Editing a nanobody against a PIN-domain protein from Thermoprotei

One tryptophan stands out at this site, the only one there, set among leucines, arginines and a few polar residues. The target is a nucleic acid-binding protein from Thermoprotei that contains a PIN domain, and the binder is a nanobody of 121 residues. Structures and outcomes alike are computed here: likely, perhaps, but unverified by any measurement.

Target sequence: MRVVVDASVVVKWAVPEPYSQEARKLRNDHLLGRVKAVAPPCLWLEVASALREYVIRGVLPNDKALTAAELLYQTEVEIEEVDPRQVLATALKHGVTTYDAAYVYLAEKHNTLLYTADEKLLKHPKARHIKDY
Starting nanobody: QVQLQESGGGLVQAGGSLRLSCTYSGQLNGFALIGWFRQAPGKERETVATILYYIDDPQYADAVKGRFTISRDNAKDTVYLEMNSLKPEDTAVYYCASTNGRSRYNGVSNWGQGTQVTVSS

Backbone model:
């Protein structure tokens, strides 16, 4: 079974903090091959950006953020290339940014769910809060 | 290639305790999981407890939470399962297993031979 994940979920896989046990359950299901975590190519820059925000806010030291990024690449979330024309169509249909639309597009394409901790994405019918995993 | 060997199974009365050990050889790479799985007669193999090689983040099946504890000693290349308050439904062959932590959706890539745990009523 495919599920789409965004950076808000993936960062919780490596950062040792009081995040939802549900994100860790999805991580283990992915590592065990029970689900196939899928994302567009922008995932890894968004993960890096989220880790940078943790450093700026004093949540993580620099070296821990760099280590987390390296480990998260090694989980090998399936990066699926997206047609920018289809992503634009999705963005216009749903009134979202093209970056958000890339995730939404993949969830629609695979007829599956997008798991996120980003409240703004929860308005989409395919989106679920990671807490409900 | 990772090789896994379980020990510590046996027969125990309900309410009793056992400690399983799993010694592994070879290198775990990437973001590997290692842990315990079980298969009761006529049932599919299920996850019992897992822990990450790099992070002390144990995860448990609902059926064993509060009763079982997974731990690891990476200096000895060993993973333990402390099983307390055992019930007859815990009767199964227990397997130690790992992912390789490198390939997408590679799942469990290494299995031990299994050790029988039998809990009598």
């Amino acid at each position: 079974m495919r599920v789409v994940v965004d950076a808000s979920v993936v960062v919780k896989w490596a950062v040792p903090e009081p995040y939802s046990q549900e994100a860790r359950k999805l991580r283990n299901d992915h590592l065990l091959g029970r689900v196939k975590a899928v994302a567009p190519p922008c995932l890894w820059l968004e993960v890096a950006s989220a880790l940078r925000e943790y450093v700026i806010r004093g949540v993580l030291p620099n070296d821990k953020a760099l280590t987390a990024a390296e480990l998260l690449y090694q989980t090998e979330v399936e990066i699926e290339e997206v047609d920018p024309r289809q992503v634009l169509a999705t963005a216009l249909k749903h009134g979202v940014t093209t970056y958000d639309a890339a995730y939404v597009y993949l969830a629609e394409k695979h007829n599956t769910l997008l798991y996120t901790a980003d409240e703004k994405l929860l308005k989409h019918p395919k989106a679920r809060h990671i807490k409900d995993y | 290639q990772v090789q896994l060997q379980e020990s510590g199974g046996g027969l125990v009365q309900a309410g009793g305790s056992l400690r399983l050990s799993c010694t592994y050889s070879g290198q775990l790479n990437g973001f590997a999981l290692i842990g315990w799985f079980r298969q009761a007669p006529g049932k599919e193999r299920e996850t019992v407890a897992t822990i990450l090689y790099y992070i002390d983040d144990p995860q448990y099946a609902d059926a064993v939470k509060g009763r079982f504890t997974i731990s690891r000693d990476n200096a000895k290349d060993t993973v333990y399962l402390e099983m307390n308050s055992l019930k007859p439904e815990d009767t199964a062959v227990y397997y130690c297993a790992s992912t390789n932590g490198r390939s997408r959706y590679n799942g469990v890539s290494n299995w031990g031979q299994g050790t029988q745990v039998t809990v009598s009523s």

Residues are numbered sequentially along each chain, not by an antibody scheme. The tryptophan is target Trp13. Near it lie target Arg24, Arg27, Leu31 and Leu71, with Gln74 and Glu76 further along the site. For the starting nanobody, the model did not settle on any one placement against the target.

The first mutant was F31E + Y54F. Binder residue 31, in the first binding loop (CDR1), went from a large aromatic to a negative charge, while residue 54, in CDR2, lost a hydroxyl but stayed aromatic. The change is predicted to hurt. Neither the parent sequence nor the mutant had a settled placement, so no contact explains the result. The parent sequence stayed as it was.

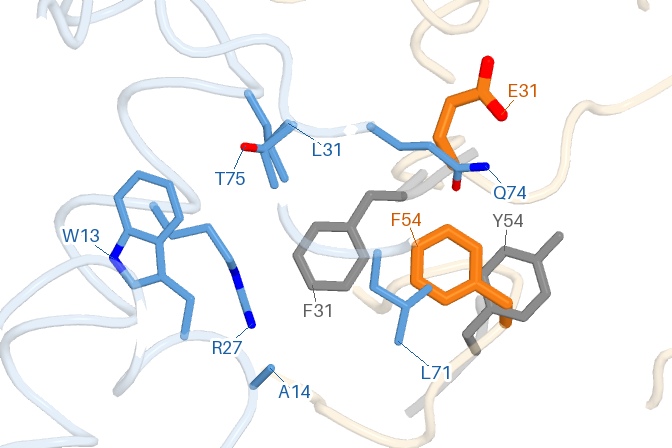
Close-up of F31E + Y54F, with the old side chains gray, the new ones orange and target residues including Trp13, Arg27, Leu31 and Leu71 blue. Dashes in these pictures mark polar contacts in a single prediction; the text follows the consensus of the predictions, so the two can differ.

The next mutant, G30A + L33Q, kept to CDR1. It added a methyl group at binder residue 30 and replaced a greasy side chain with a polar one at residue 33. Our reading is a probable loss in predicted affinity. Again there was no settled placement to compare, and the two edits cannot be separated. Neither was kept.

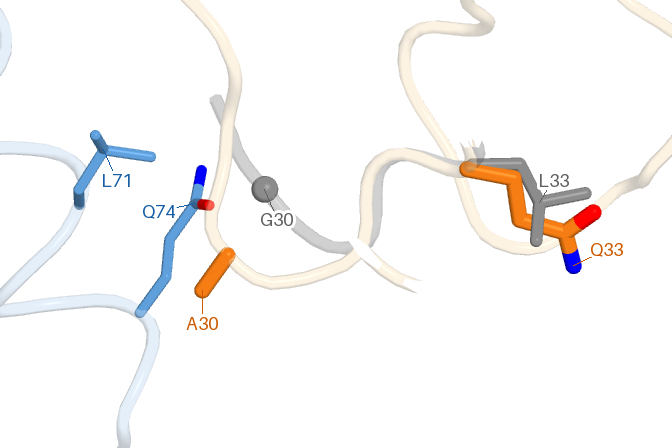
Close-up of G30A + L33Q, the old binder laid onto the new pose, with target Leu71 and Gln74.

L33F + R104T tried an aromatic at the same CDR1 position and, in CDR3, replaced a positively charged arginine with a small, neutral threonine. With these edits, the binder is predicted to grip the target worse. The model offered no dependable contacts before or after, so the cause stays open. The parent sequence was unchanged.

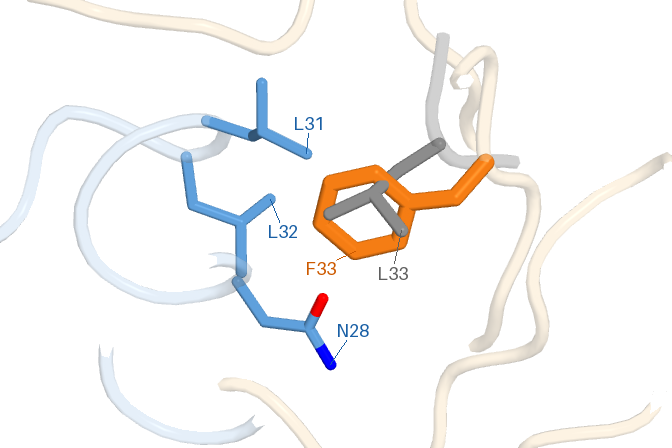
Close-up of L33F, with target Asn28, Leu31 and Leu32.

T50N + R104N placed an asparagine in CDR2 and another in CDR3, the second again removing the positive charge at binder residue 104. The change is predicted to hurt. Lost charge is a possible reason, but with no settled placement the contacts cannot support it. Both edits were dropped.

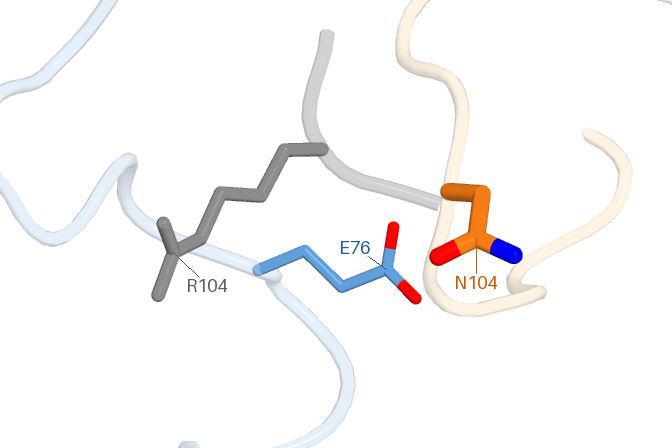
Close-up of R104N, the old binder laid onto the new pose, with target Glu76.

Q59S + R104K shortened a polar side chain in CDR2 and exchanged one positive residue for another in CDR3. Our reading is a probable gain in predicted affinity. The mutant's modelled placement put Ser59 in light contact with target Asn28 and Lys104 in light contact with target Glu76. Lysine's charge suits a glutamate, but arginine's would too, so charge alone does not explain the gain. Both edits were carried forward into the parent sequence.

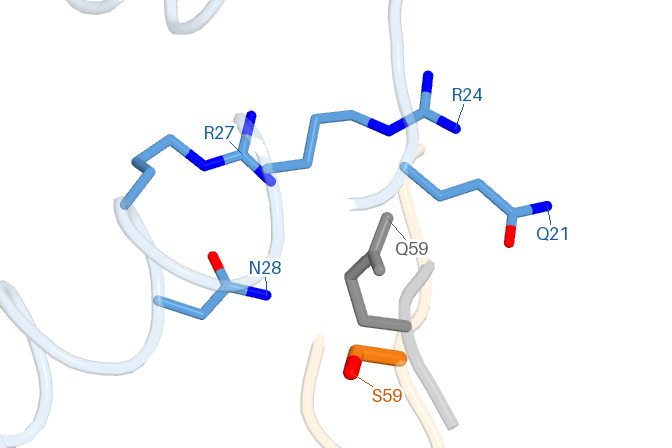
Close-up of Q59S, with target Gln21, Arg24, Arg27 and Asn28.

L52F + S103G put a larger, aromatic side chain in CDR2 and a glycine in CDR3. With these edits, the binder is predicted to grip the target better. Leu52 had rested against target Arg27; Phe52 reached both Arg27 and Leu31. Ser103 had only grazed target Glu76, and Gly103 held no steady contact. Elsewhere, binder Tyr54 gained contact with target Thr67, and Thr99 with Leu31. The larger hydrophobic surface of Phe52 may have contributed, though the edits came together. Both joined the parent sequence.

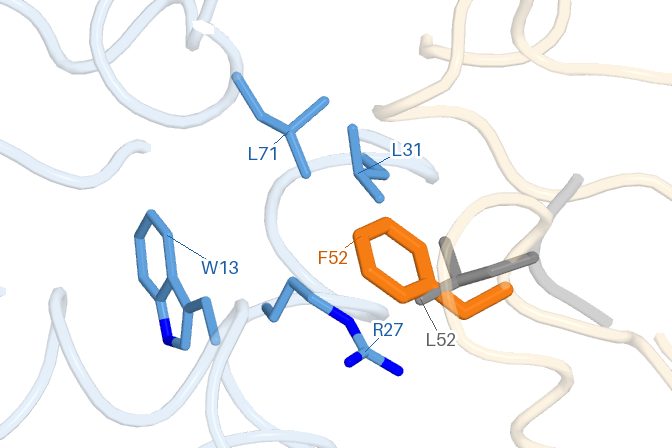
Close-up of L52F, with target Trp13, Arg27, Leu31 and Leu71.

F31E + Y54F was then tried again, on this new parent sequence. The change is predicted to hurt, and badly. Phe31 had packed against target Trp13, Arg27, Leu31, Leu71 and Thr75, and Tyr54 against Thr67 and Leu71; in the mutant, the placement itself became uncertain. Exchanging a broad aromatic for a charged side chain probably cost hydrophobic contact, but the pair does not show which edit mattered. The parent sequence stood.

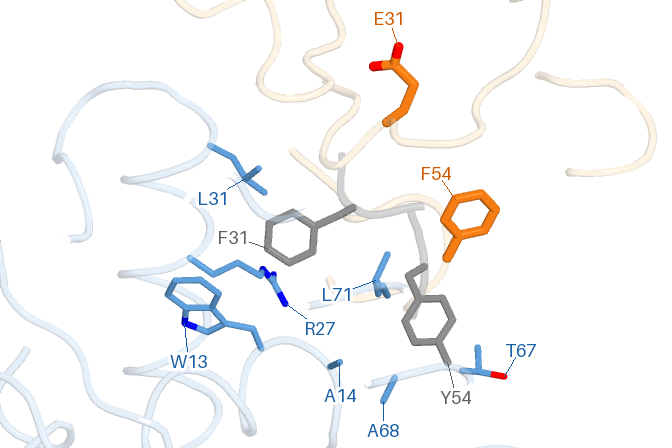
Close-up of F31E + Y54F, the variant laid onto the earlier design's pose, with target Trp13, Arg27, Leu31, Thr67 and Leu71.

F31E + S59Q kept the glutamate in CDR1 but paired it with a return to glutamine in CDR2. Our reading is probably a large loss in predicted affinity. The contacts of Phe31 were no longer dependable, nor was the light touch of Ser59 on target Asn28. The loss of aromatic surface at residue 31 is again a plausible reason, not an isolated one. Neither edit was retained.

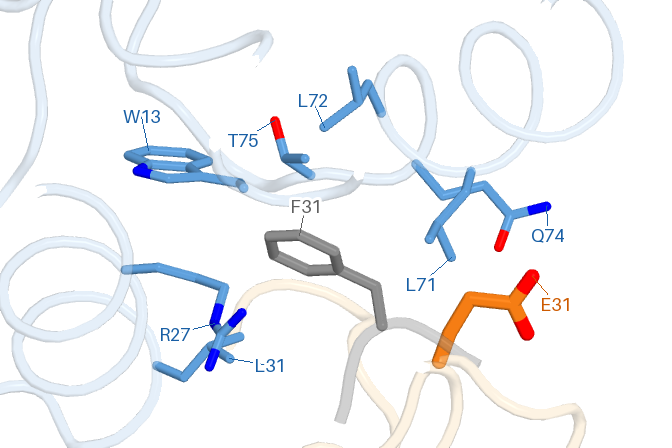
Close-up of F31E, the variant laid onto the earlier design's pose, with target Trp13, Arg27, Leu31, Leu71 and Gln74.

Y54M + T99L exchanged an aromatic for a flexible, greasy side chain in CDR2 and enlarged a small polar one in CDR3. With these edits, the binder is predicted to grip the target far worse. Tyr54 had packed on target Thr67 and Leu71, and Thr99 on Leu31; the mutant gave no reliable placement. Methionine is hydrophobic too, so greasiness alone does not seem to be enough. The parent sequence was left alone.

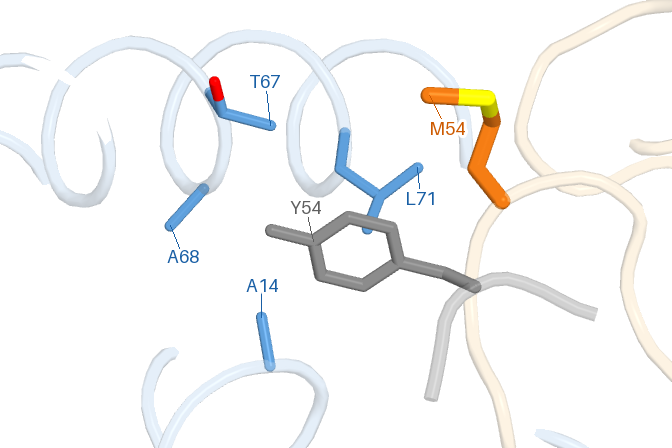
Close-up of Y54M, with target Ala14, Thr67, Ala68 and Leu71.

Y54F + S59Q + N106P combined two CDR2 edits with a rigid proline in CDR3. The change is predicted to hurt, by a wide margin. Phe54 kept the contacts of Tyr54 with target Thr67 and Leu71, Gln59 lightly touched more residues than Ser59 had, and Pro106 packed on target Gly33. Binder Gly103 and Lys104 even gained backbone hydrogen bonds, to target Thr75 and Glu76. Yet Phe31 lost its packing on target Trp13, Arg27 and Leu31, which may account for the result. No single edit can be blamed, and none was kept.

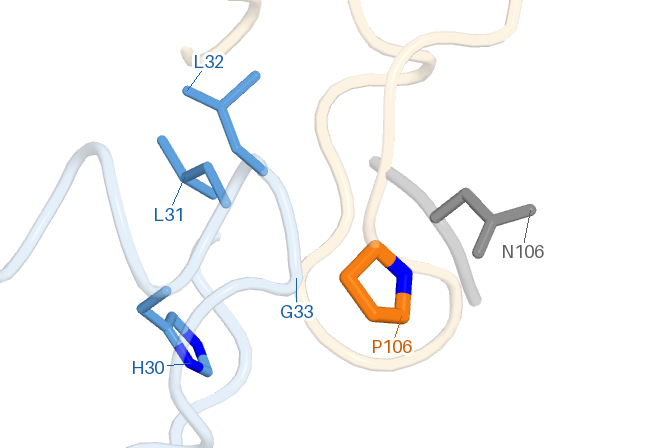
Close-up of N106P, the old binder laid onto the new pose, with target His30, Leu31, Leu32 and Gly33.

N29S + G101R + G107R + S109N made one small polar exchange in CDR1 and three edits in CDR3, two of them turning glycine into arginine. Our reading is probably a large loss in predicted affinity. Gly107 had lain lightly against target Leu31, Leu32 and Gly33, Gly101 against Glu76 and Asn29 against Gln74, while Ser109 had no steady contact. None of this survived with confidence. Arginine's bulk at a close-lying glycine is a likely problem, though four edits were mixed. The parent sequence did not change.

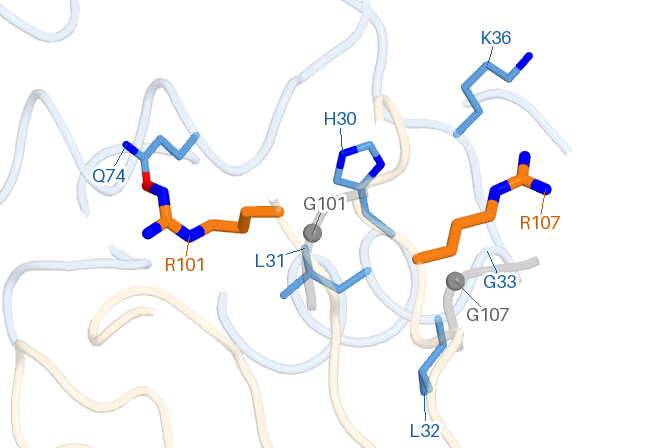
Close-up of G101R + G107R, with target Leu31, Leu32, Gly33 and Gln74.

F52L + T99S restored the leucine in CDR2 and trimmed a methyl group in CDR3. With these edits, the binder is predicted to grip the target far worse. Phe52 had packed on target Arg27 and Leu31, and Thr99 on Leu31 as well; the mutant had no settled placement. Both edits shrink side chains that met Leu31, so lost contact there is a reasonable inference. Phe52 and Thr99 stayed.

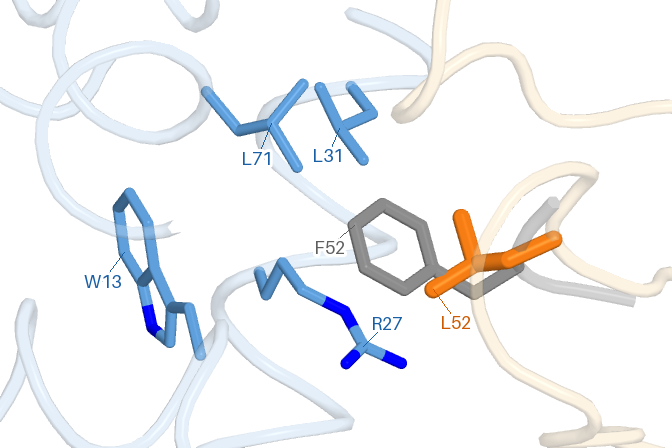
Close-up of F52L, with target Trp13, Arg27, Leu31 and Leu71.

D57F + G101P replaced a negative charge in CDR2 with an aromatic and put a proline in CDR3. The change is predicted to hurt severely. Asp57 had formed salt bridges with target Arg24 and Arg27, and phenylalanine has no charge with which to replace them. That is a likely reason, but Gly101, which had brushed target Glu76, changed too. The parent sequence kept both residues.

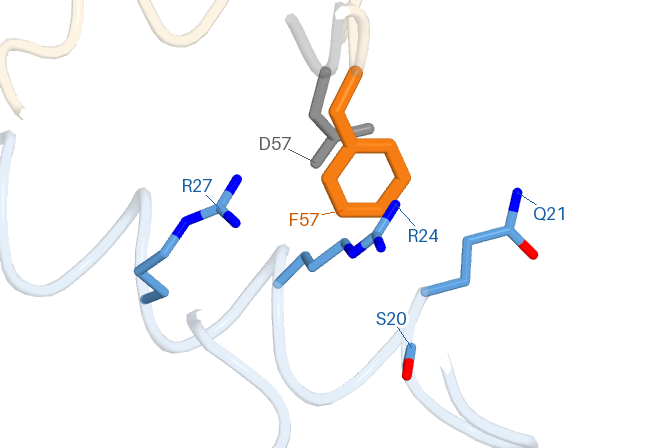
Close-up of D57F, the variant laid onto the earlier design's pose, with target Ser20, Gln21, Arg24 and Arg27.

I55D + Y105G + N106P put a negative charge in CDR2 and, in CDR3, a glycine followed by a proline. Our reading is probably a large gain in predicted affinity. Ile55 had lightly touched target Trp13, Ala14, Arg24 and Arg27; Asp55 touched only Arg24, a partner of opposite charge. Tyr105 had made no steady contact, whereas the backbone of Gly105 hydrogen-bonded to target Glu76. Asn106 had grazed Leu32 and Gly33; Pro106 packed on His30 and Leu31. The gain belongs to the set, since nothing separates the three. All were carried forward.

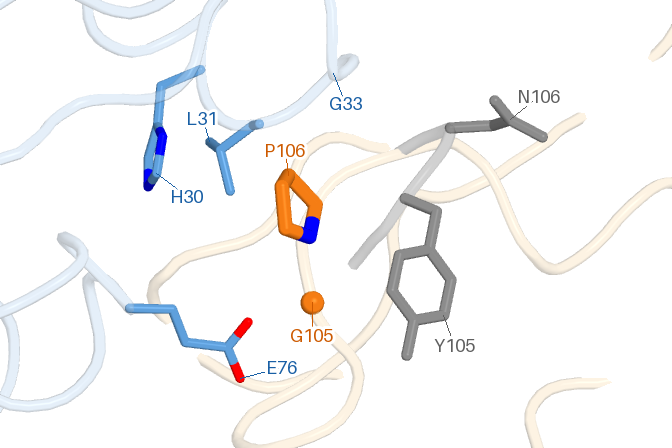
Close-up of Y105G + N106P, the old binder laid onto the new pose, with target His30, Leu31, Gly33 and Glu76.

F31M + D57R + G101S + G105Y changed one residue in CDR1, one in CDR2 and two in CDR3. With these edits, the binder is predicted to grip the target far worse. Met31 kept contact with target Leu71 and Thr75 but lost Trp13, Arg27, Leu31 and Gln74. Arg57 placed a positive charge close to target Arg24, where Asp57 had made salt bridges. Ser101 and Tyr105 had no steady contacts, and the hydrogen bond from residue 105 to Glu76 was gone. Like charges at residue 57 offer one plausible reason among several changes. The parent sequence was retained.

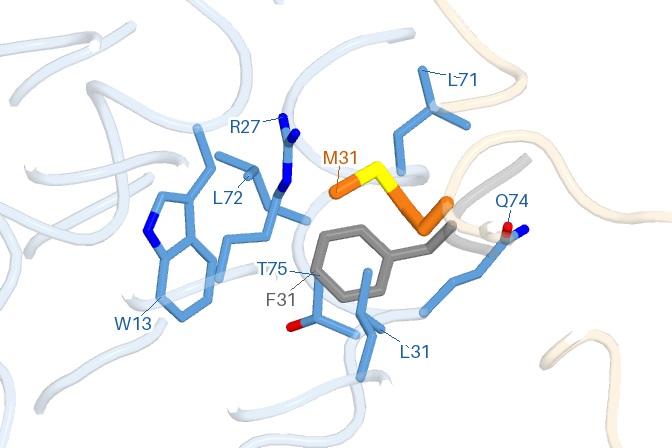
Close-up of F31M, with target Trp13, Arg27, Leu31, Leu71 and Gln74.

A32R + Y54V + R102Y + K104E added a positive charge in CDR1, removed an aromatic from CDR2, and in CDR3 traded an arginine for tyrosine and a lysine for glutamate. The change is predicted to hurt. Arg32 lost the light touch of Ala32 on target Leu31, and Val54 lost Thr67 and Leu71. Tyr102 did pack on target Gln74 and Glu76, and binder Thr99 and Val108 gained Leu32, but Phe31 and Phe52 both lost Leu31. Glu104 also sat near target Glu76, and like charges there may have contributed. None of the four was adopted.

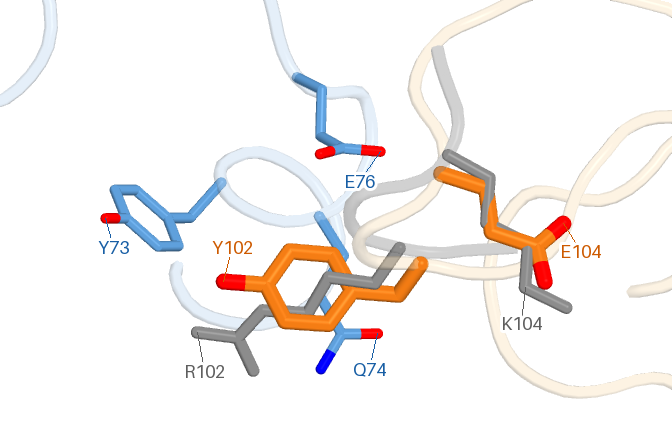
Close-up of R102Y + K104E, with target Tyr73, Gln74 and Glu76.

L28I + G30S + F31E + Y54F brought back the glutamate and phenylalanine, now with two modest CDR1 edits. Our reading is a probable gain in predicted affinity. Residue 28 had no steady contact before or after, and Ser30 kept only a light touch on target Leu71. Glu31 gave up most of the contacts of Phe31 but packed on Gln74, where binder Arg102 also gained contact. Phe54 held Thr67 and Leu71 as Tyr54 had. Glutamate beside a polar glutamine is reasonable chemistry, but whether the altered parent sequence or the companion edits made it acceptable is unknown. All four joined the parent sequence.

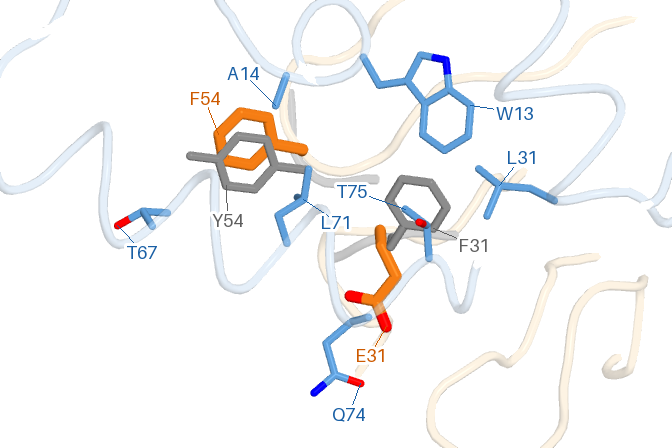
Close-up of F31E + Y54F, with target Trp13, Leu31, Leu71, Gln74 and Thr75.

S30R + T99V + G105S put a large positive side chain in CDR1, a valine in place of threonine, and a serine in place of glycine, the last two in CDR3. With these edits, the binder is predicted to grip the target far worse. Ser30 had touched target Leu71, Thr99 had packed on Leu31, and the backbone of Gly105 had hydrogen-bonded to Glu76; no dependable placement remained. Valine is close to threonine in size, so bulk at residue 99 does not readily explain the loss. The parent sequence remained unchanged.

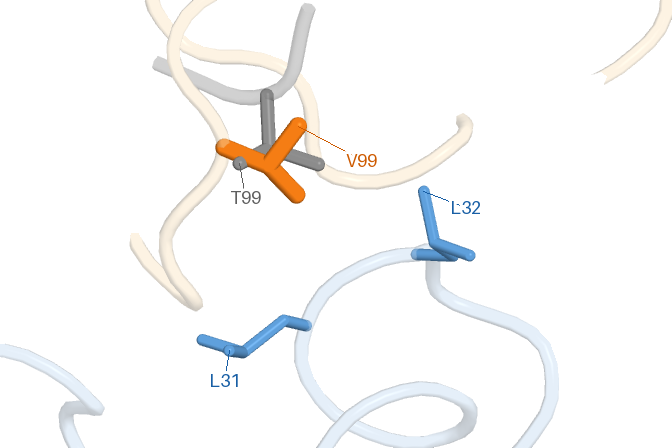
Close-up of T99V, with target Leu31 and Leu32.

That was the last mutant, and the best design overall is the parent sequence that came out of L28I + G30S + F31E + Y54F. It is predicted to bind far better than the starting nanobody, with a confidently modelled interface.

Final nanobody: QVQLQESGGGLVQAGGSLRLSCTYSGQINSEALIGWFRQAPGKERETVATIFYFDDDPSYADAVKGRFTISRDNAKDTVYLEMNSLKPEDTAVYYCASTNGRGKGPGVSNWGQGTQVTVSS

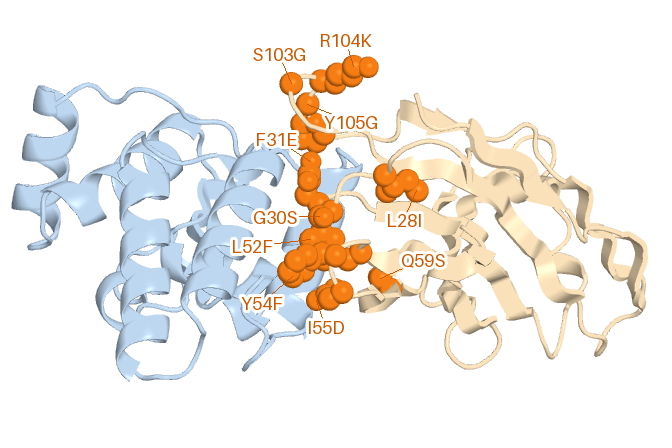
The whole final complex, target pale blue and binder pale orange, with the side chains that differ from the start shown as orange spheres.

What does this target want from a binder? At target Arg24 and Arg27, the predictions favor negative charge. Asp57 forms salt bridges with both, and mutants with phenylalanine or arginine there fared far worse, though always alongside other edits. Asp55 arrived with a gain and fits the same pattern.

Around target Leu31, Leu71 and Thr67, they favor aromatic side chains at binder residues 52 and 54. Phe52 outdid leucine in both comparisons, each time with a companion edit. Tyrosine and phenylalanine make the same contacts at 54, while methionine and valine came with losses. Leu33 packs on target Asn28, Leu31 and Leu32, and neither glutamine nor phenylalanine was an improvement. Thr99 is best left alone: leucine, serine and valine all came with large predicted losses, for no single clear reason.

Near target Glu76, the predictions favor a positive side chain at binder residue 104 and glycines at 103 and 105, whose backbones hydrogen-bond to that glutamate in the final model. Threonine, asparagine and glutamate at 104 all came with losses. Bulk at Gly101 or Gly107 is best avoided, and Pro106 seems to depend on its neighbors, having appeared in both a losing and a winning set.

Binder residue 31 calls for the most caution. Phenylalanine served the earlier parent sequences, where glutamate came with losses; glutamate was favored only later, in new company, beside target Gln74. The same edit can be predicted to hurt in one parent sequence and to belong to a gain in another, so it is worth testing again when its surroundings change.